The target was a sporulation protein from Bacillaceae: MNQSLGYLRELLSNYTDRSHECRELYHKITDDLSEEDNAFVSRLTEQEAAFLNSILPPEIQHAKEELDYKRANKLNEIYELLT

The starting binder was an antibody Fv: VH: EVQLVQSGAEVKKPGASVKVSCKASGYNFLFYQMHWVRQAPGQGLEWIGYIIAYNGYTTYRRKFQGRVTMTADTSTSTVYMELSSLRSEDTAVYYCARPRVKVGRSGLDYWGQGTLVTVSS VL: DVQVTQSPSSLSASVGDRVTITCRSSQSVVRYSGGYALSWYLHKPGKAPQLLIYEASKRASGVPDRFSGSGSGTDFTLTISSLQPEDFATYYCQQRYGDILTFGQGTKVEIK

This is the structural model for those sequences.
């Protein structure tokens, strides 16, 4: 399992009741949890990438504030590919 | 088509504040970062920070921390940058800019026309 | 904070010349899957900056073939293979790390 995608899926599970876009992303990750980060990002739509760009910065900051640096670093690896 | 339209030029005294607006159209305003960059006369480009309209998240370059506040009005698709305690060295053209997403992992692709802010005694 | 330094600060060149501008970062630029978080911009008086190169080497839409970018780690180069009259401008490199963007101080290119 790709740890970055595992953390991203966990993050998205907190948003699935808020938007259709989040539910679609959650399923897209679940389709291939061993996928490389760059391959995952390459198959995102522009709308999906924009949504991730909007939620990842505060979630990475929250992880740092909780001293969960592994989670923060792994989420940031995906974020770096989006922006 | 993506458009970023900024408010007009401002003249201010030292110690005052200025609030520059940037109205976005042609894309989903909520989900894109909106960056602010300035250029003082005879100087290079200087990044200030960004805001995300969806959740109000901001990050600022340390130099501006405590003097800059960015806000968004989702009903008008407009972001604002307020800079307080103005000094003469804050005289600059201020730009809003939106980054590329997915395939442009580091570039600001769309820019507003710029807003001249002049701070003089 | 990351520091980004361009060289030279200014230059004068004739139409048709090959122009090379370098950009050096105080820390290694982040790399994922063969891309670097480094961009180049063109800025003309009275106009907004224009993105030329992203991911160190990829041309933005509508940018002529004469513009190319290269480099890795801390050292990057913008090359204009045959300078044209419309290329008079100031050029900036810009590194991104996480949420923070850092511009170089700029290189002014003057056409003789």
């Amino acid at each position: 399992m790709n740890q970055s995608l595992g953390y991203l899926r966990e993050l998205l599970s907190n948003y699935t009741d808020r938007s259709h876009e989040c539910r679609e992303l959650y399923h897209k990750i679940t389709d291939d949890l061993s996928e490389e980060d760059n391959a995952f990002v390459s198959r995102l739509t522009e709308q999906e990438a924009a949504f991730l760009n909007s939620i990842l910065p505060p979630e990475i900051q929250h992880a740092k504030e909780e001293l969960d640096y592994k989670r923060a670093n792994k989420l940031n690896e995906i974020y770096e590919l989006l922006t | 088509e993506v458009q970023l339209v900024q408010s007009g030029a401002e003249v201010k005294k030292p110690g005052a504040s200025v609030k520059v607006s940037c109205k976005a159209s042609g894309y989903n305003f909520l989900f894109y970062q909106m960056h602010w960059v300035r250029q003082a006369p005879g100087q290079g480009l200087e990044w200030i920070g960004y805001i995300i309209a969806y959740n109000g998240y901001t990050t600022y370059r340390r130099k501006f921390q405590g003097r800059v506040t960015m806000t968004a009005d989702t009903s008008t698709s407009t972001v604002y940058m307020e800079l307080s305690s103005l000094r003469s060295e804050d005289t600059a053209v201020y730009y809003c800019a939106r980054p590329r997403v997915k395939v442009g992992r580091s570039g600001l692709d769309y820019w507003g026309q710029g807003t001249l802010v002049t701070v003089s005694s | 904070d990351v520091q980004v330094t361009q060289s030279p600060s200014s230059l004068s060149a004739s139409v048709g010349d090959r122009v090379t501008i370098t950009c050096r970062s105080s820390q290694s630029v982040v790399r994922y899957s063969g891309g670097y978080a480094l961009s180049w911009y063109l800025h003309k008086p009275g106009k907004a900056p224009q993105l030329l190169i992203y991911e160190a080497s990829k041309r933005a839409s509508g940018v002529p073939d004469r513009f190319s970018g290269s480099g890795s780690g801390t050292d990057f180069t913008l090359t204009i293979s045959s300078l044209q009259p419309e290329d008079f401008a100031t050029y900036y490199c810009q590194q991104r790390y996480g949420d923070i963007l850092t511009f170089g101080q700029g290189t002014k290119v003057e056409i003789k």

The site comprised a helical stretch from target Glu46 to Pro58 and the end of the target chain, Tyr79 to Thr83. The antibody's heavy chain (HC) reached both parts, while its light chain (LC) met the chain end. Binder residues are marked HC or LC, and all others belong to the target. Numbering is sequential along each chain. All structures and effects described here were predicted computationally and have not been verified by experiment.

Each variant was compared with the reference, the best design up to that point. The first combined HC F31Y, HC K102R and LC R96A. HC Phe31 had rested on Ala50, Phe51 and Ser54. HC Lys102 had touched Ala49 and hydrogen-bonded to the backbones of Leu44 and Leu82, while LC Arg96 had formed a salt bridge with Glu80 and a hydrogen bond with Thr83. Incorporating these mutations was predicted to boost affinity greatly, and the variant became the reference.

The pose shifted. HC Arg102 formed a salt bridge with Glu46, lay against Ala50, Asn53 and Thr83, and paired its backbone with that of Thr83. HC Tyr31 kept only Ala50, and LC Ala96 had no lasting contact. Removing the LC arginine may have freed Thr83 for CDR-H3, the third HC binding loop, but no mutation could be credited alone.

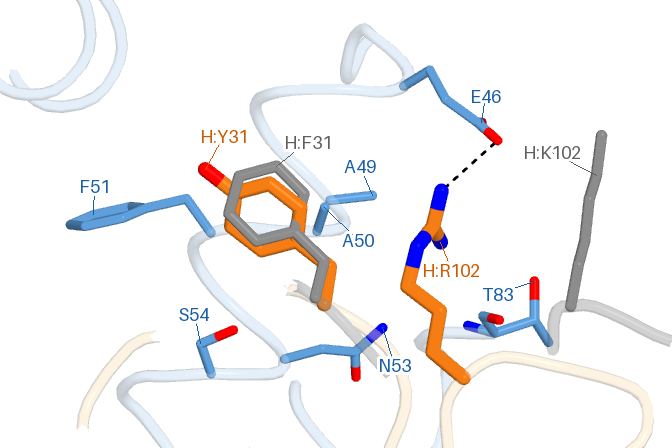
HC K102R and HC F31Y near Glu46, Ala50 and Thr83, with the old binder laid onto the new pose (old side chains gray, new ones orange, target residues blue). Only one of the repeated predictions is pictured each time, with dashes for its possible hydrogen bonds; a bond that most other predictions lack is treated as absent in the text.

Next came HC Y31M, HC N55H and LC V30H. HC Tyr31 had touched Ala50, HC Asn55 had hydrogen-bonded to the Ser54 backbone, and LC Val30 had no regular partner. If I had to sum up the prediction, it'd be much worse. The antibody could no longer be placed reliably on the target. Histidine may have failed to reproduce the asparagine's hydrogen bond, though the other mutations could also have contributed.

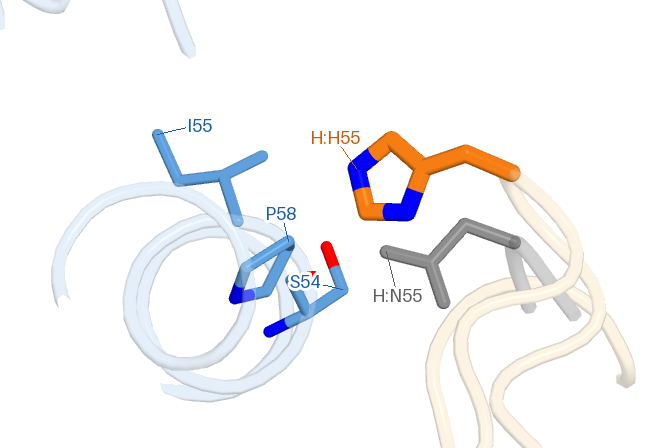
HC N55H beside Ser54, Ile55 and Pro58.

LC R31L replaced an arginine that had only grazed Glu80. With this mutation, predicted binding went down. The leucine settled against Glu80, but HC Gln33 lost its hydrogen bond to Tyr79 and HC Ile52 left Pro57. A nonpolar side chain was probably a poor neighbour for an acidic group.

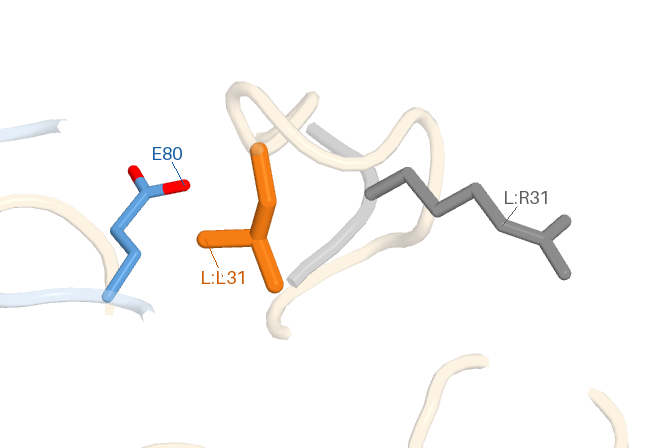
LC R31L next to Glu80.

Another variant carried HC I52V, HC Y57A and HC V101I. HC Ile52 had lain against Ser54 and Pro57, HC Tyr57 against Pro57 and Pro58, and HC Val101 against Thr83. Incorporating the three was predicted to reduce affinity sharply, and no dependable pose emerged. Proline rings offer a good surface for aromatic and aliphatic groups, so trimming both side chains that covered Pro57 was a plausible cause.

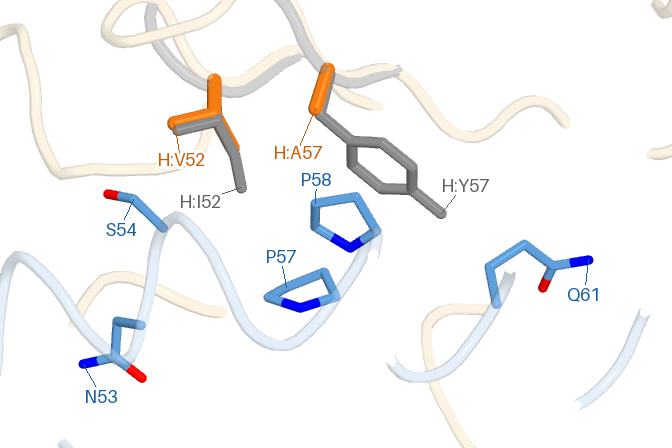
HC Y57A and HC I52V near Ser54, Pro57 and Pro58, with the variant laid onto the reference pose.

HC V103E put a negative charge where valine had leaned on Tyr79. In a word, the prediction was worse. The glutamate found no stable partner, HC Arg102 lost its salt bridge to Glu46, and HC Arg105 lost its hydrogen bond to the Tyr79 backbone. The valine's nonpolar contact may have helped to position the surrounding loop.

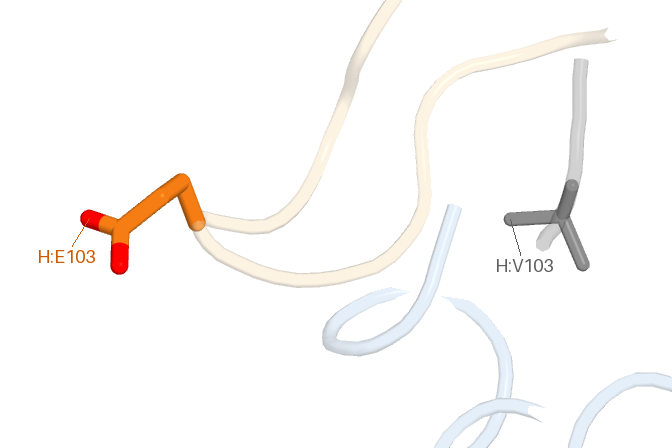
HC V103E, with the old binder laid onto the new pose and no target residue near enough to draw.

HC V101I, HC R102K and LC V30E were then made together. HC Val101 had touched Thr83, HC Arg102 had linked Glu46 with Thr83, and LC Val30 had made no steady contact. With these mutations, modelled binding went down steeply, and the complex had no trustworthy arrangement. Keeping a positive charge at HC 102 was evidently not enough in this combination, but there were no reliable contacts to show why.

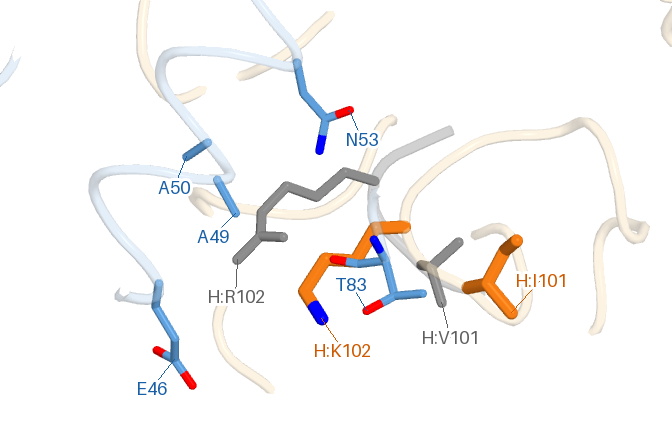
HC R102K and HC V101I near Glu46, Asn53 and Thr83.

HC V101P placed a proline where valine had rested against Thr83. Incorporating this mutation was predicted to reduce affinity. The pose shifted, and the proline lay on Glu46 instead. HC Tyr31 picked up contacts with Glu21 and Phe51, but HC Arg102 lost its salt bridge to Glu46, its contact with Ala50 and its backbone pairing with Thr83. Proline's constrained backbone may have bent the loop away from the shape that the neighbouring arginine needed.

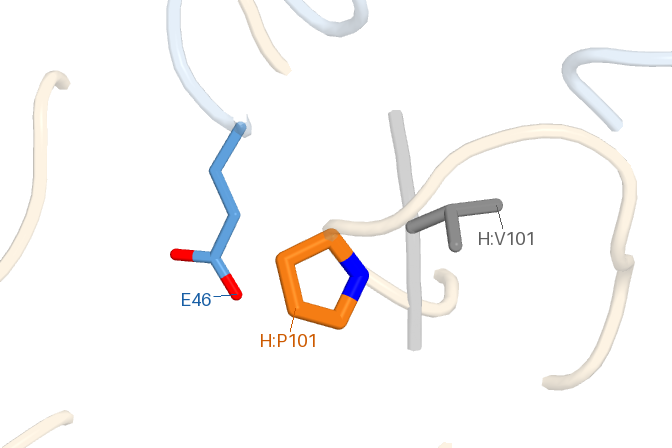
HC V101P beside Glu46, with the old binder laid onto the new pose.

LC D99G removed a side chain that had both pressed against Tyr79 and hydrogen-bonded to it. Summed up briefly, the prediction was far worse, and the pose was left uncertain. As a lone change, it pointed directly to this position. Glycine offers no carboxylate to accept a hydrogen bond, and it may also have loosened the loop.

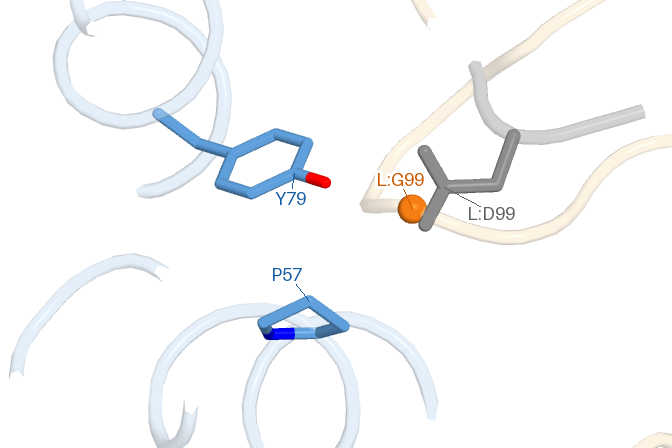
LC D99G beside Tyr79 and Pro57.

The next variant combined HC I52L, HC Y57F and HC V103T. HC Ile52 had covered Ser54 and Pro57, HC Tyr57 both prolines, and HC Val103 Tyr79. With these mutations, predicted binding dropped sharply. No convincing complex formed, so the cause stayed unclear. Each mutation looked conservative, but together they moved a branch point, removed a hydroxyl and made a nonpolar contact more polar.

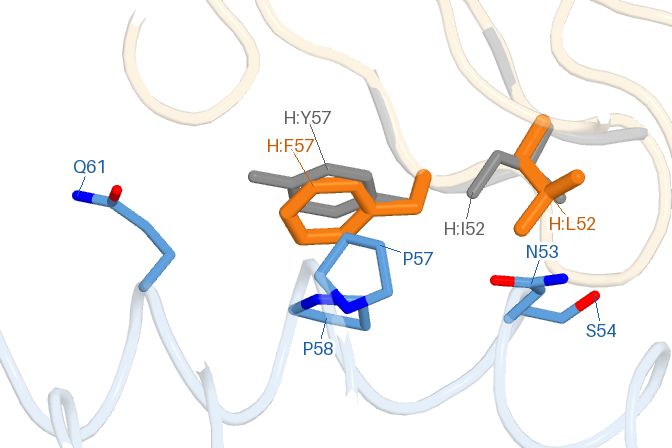
HC Y57F and HC I52L near Ser54, Pro57 and Pro58, with the variant laid onto the reference pose.

HC V101A, HC R102H and LC D99E altered the valine on Thr83, the arginine spanning Glu46 and Thr83, and the aspartate on Tyr79. Incorporating them was predicted to leave affinity about the same, and the reference was kept. HC His102 lacked the salt bridge but retained Ala50, Asn53 and the backbone pairing with Thr83. HC Ala101 still touched Thr83, LC Glu99 still bonded to Tyr79, and HC Val103 added a backbone hydrogen bond to Thr83. The salt bridge thus seemed replaceable when the chain end was held well.

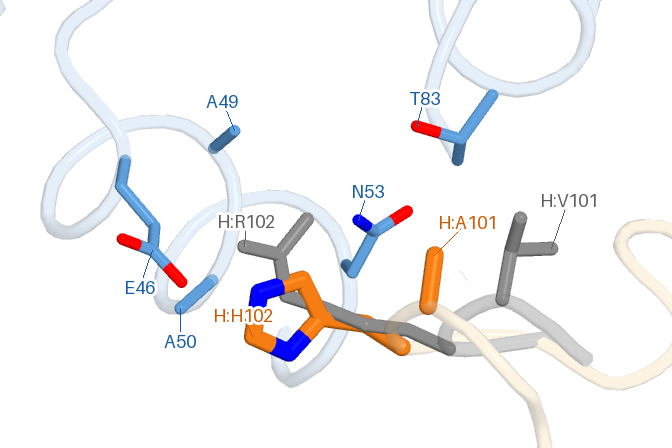
HC R102H and HC V101A among Glu46, Ala50, Asn53 and Thr83.

HC Y50H, HC V101S and HC R102A followed. HC Tyr50 had skimmed Pro57 and Tyr79, while the other two residues had held Thr83, the arginine also reaching the helix. The computed verdict, in a word, was worse. HC His50 had no consistent contact, HC Ser101 scarcely reached Thr83, and HC Ala102 kept only Ala50 and Asn53. The bond from HC Gln33 to Tyr79 also disappeared. A looser hold on the chain end was the likely cost.

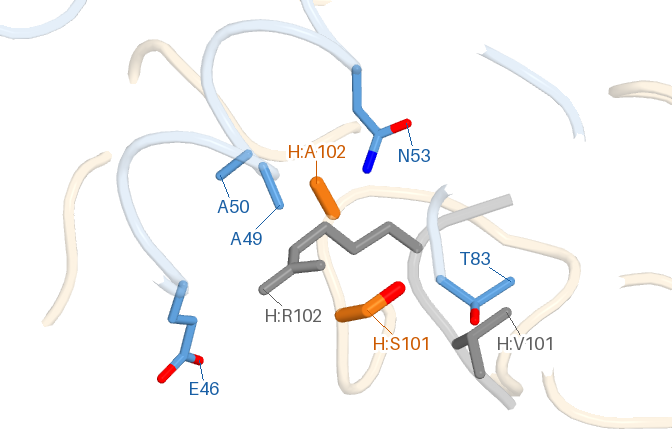
HC R102A and HC V101S near Ala50, Asn53 and Thr83.

HC Y57V, HC R102L and HC V103F replaced the ring on Pro57 and Pro58, the arginine between Glu46 and Thr83, and the valine on Tyr79. When these mutations were made, computed binding went far down. The antibody had no well-defined position. Lost proline cover or crowding near Tyr79 could have contributed, but the mutations could not be separated.

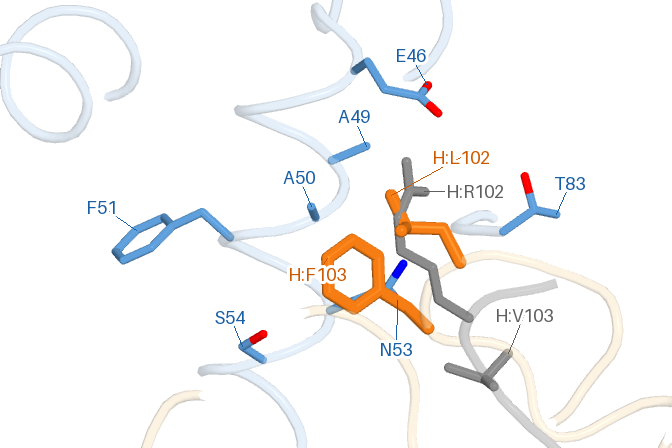
HC R102L and HC V103F near Glu46, Asn53 and Thr83, with the variant laid onto the reference pose.

LC G98P changed a glycine that had made no sustained contact with the target. Incorporating this mutation was predicted to boost affinity, and the variant became the reference. The proline only brushed Lys64, Asn76 and Glu80, which explained little. Because proline restricts the backbone, it may have steadied the loop that presented LC Asp99 to Tyr79.

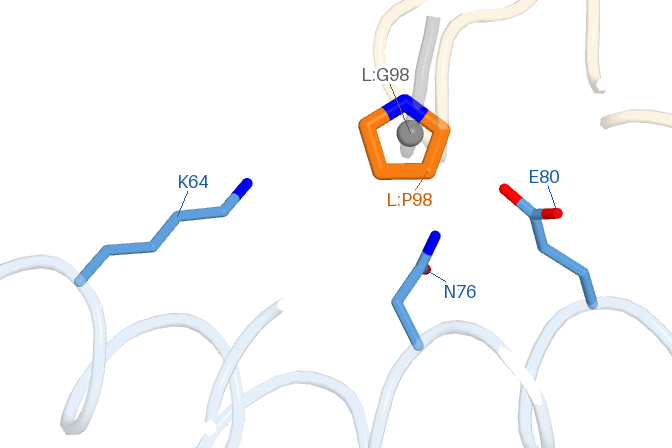
LC G98P near Lys64, Asn76 and Glu80.

The new reference received HC R102L, HC V103E and LC P98N. HC Arg102 had joined Glu46 to Thr83, HC Val103 had rested on Tyr79, and LC Pro98 had made its light contacts. If I had to sum up the predicted effect in a word, it'd be worse. The pose moved, with HC Leu102 lying on Glu46 and Ala49 and pairing its backbone with Leu82 instead of Thr83. HC Glu103 grazed Leu81, and LC Asn98 had no steady partner. CDR-H3 appeared to have slipped along the chain end.

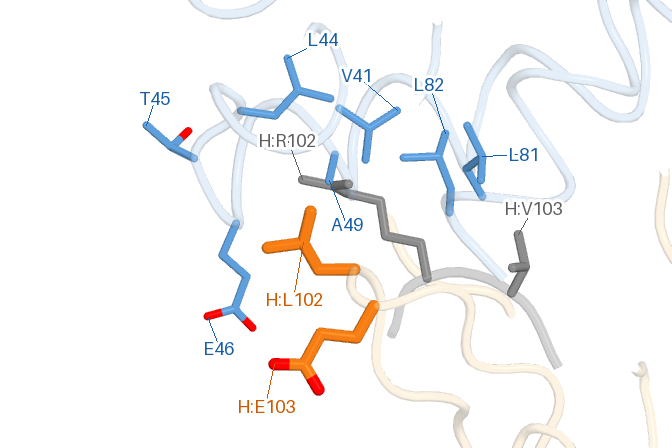
HC R102L and HC V103E near Glu46, Ala49, Leu81 and Leu82, with the old binder laid onto the new pose.

LC R31Y exchanged the arginine at the edge of Glu80 for an aromatic residue. With this mutation, modelled binding went down. The tyrosine lay against Glu80, the pose shifted, and HC Gln33 and HC Ile52 lost Tyr79 and Pro57 respectively. Leucine had caused the same losses, suggesting that a flexible, positive side chain suited this acidic spot better than neutral bulk.

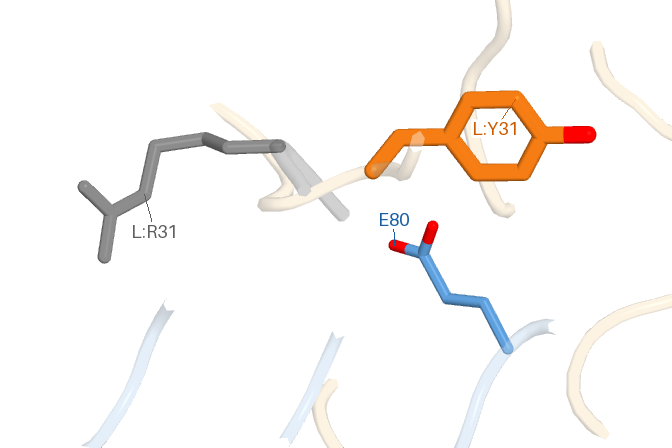
LC R31Y beside Glu80, with the old binder laid onto the new pose.

Another variant combined HC R102L, LC S33N and LC P98G. HC Arg102 had spanned Glu46 and Thr83, LC Ser33 had lightly touched Glu80 and Leu81, and LC Pro98 had skimmed Lys64, Asn76 and Glu80. Incorporating these mutations was predicted to reduce affinity severely. HC Leu102 kept Ala50, Asn53 and Thr83 but lost Glu46, LC Asn33 rested on Leu81, and LC Gly98 had no lasting contact. Giving up both the proline and the salt bridge may have hurt, although the contacts did not explain so large a drop.

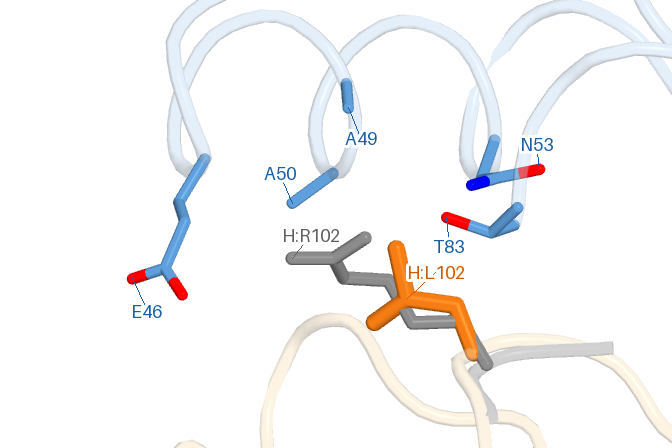
HC R102L among Glu46, Ala50, Asn53 and Thr83.

HC R105Y replaced an arginine that had hydrogen-bonded to the backbones of Tyr79 and Leu82 while lying along Tyr79 and Glu80. In short, the prediction was much worse. The tyrosine touched only Thr83, HC Arg102 lost its hold on that residue, and LC Asp99 lost its hydrogen bond to Tyr79. Arginine can donate hydrogen bonds to several exposed carbonyls at the end of a helix, a role that tyrosine probably could not fill.

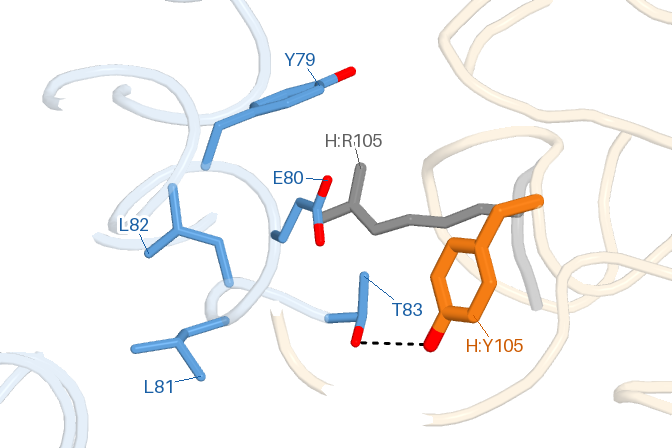
HC R105Y beside the target segment from Tyr79 to Thr83.

The best design carried HC F31Y, HC K102R, LC R96A and LC G98P, and was predicted to bind far better than the start, with a confidently modelled interface: VH: EVQLVQSGAEVKKPGASVKVSCKASGYNFLYYQMHWVRQAPGQGLEWIGYIIAYNGYTTYRRKFQGRVTMTADTSTSTVYMELSSLRSEDTAVYYCARPRVRVGRSGLDYWGQGTLVTVSS VL: DVQVTQSPSSLSASVGDRVTITCRSSQSVVRYSGGYALSWYLHKPGKAPQLLIYEASKRASGVPDRFSGSGSGTDFTLTISSLQPEDFATYYCQQAYPDILTFGQGTKVEIK

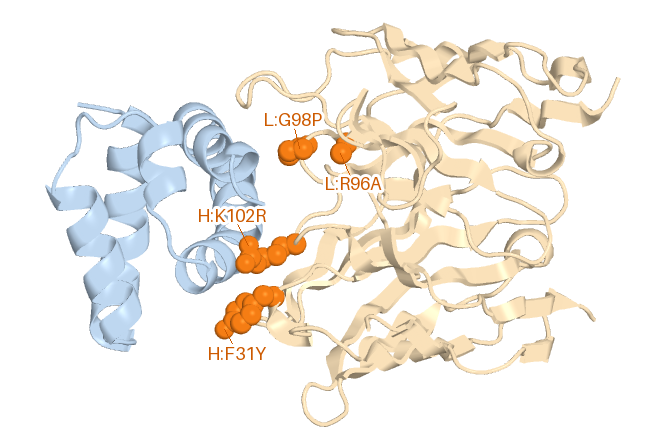
The final complex, with the target pale blue, the binder pale orange and the side chains that differ from the start as orange spheres.

The predictions favored a binder that held the target's chain end while covering the neighbouring helix. The clearest preferences were arginine at HC 105, bonding to the target backbone, and a carboxylate at LC 99 for Tyr79, where glutamate was tolerated in one combination. HC Gln33 and a small nonpolar residue at HC 103 also met Tyr79. At HC 102, arginine linked Glu46 to Thr83, although a variant with histidine that kept the Thr83 backbone pairing did about as well. Proline at LC 98 was favored over glycine, probably for its stiffness.

On the helix, the favored design kept HC Ile52 and HC Tyr57 over the prolines and HC Asn55 on the Ser54 backbone, though these were only changed in combinations. The predictions argued against proline at HC 101, glutamate at HC 103, tyrosine at HC 105, glycine at LC 99 and bulky neutral residues at LC 31. Contacts gained elsewhere generally did not make up for a weaker hold on Tyr79 and Thr83.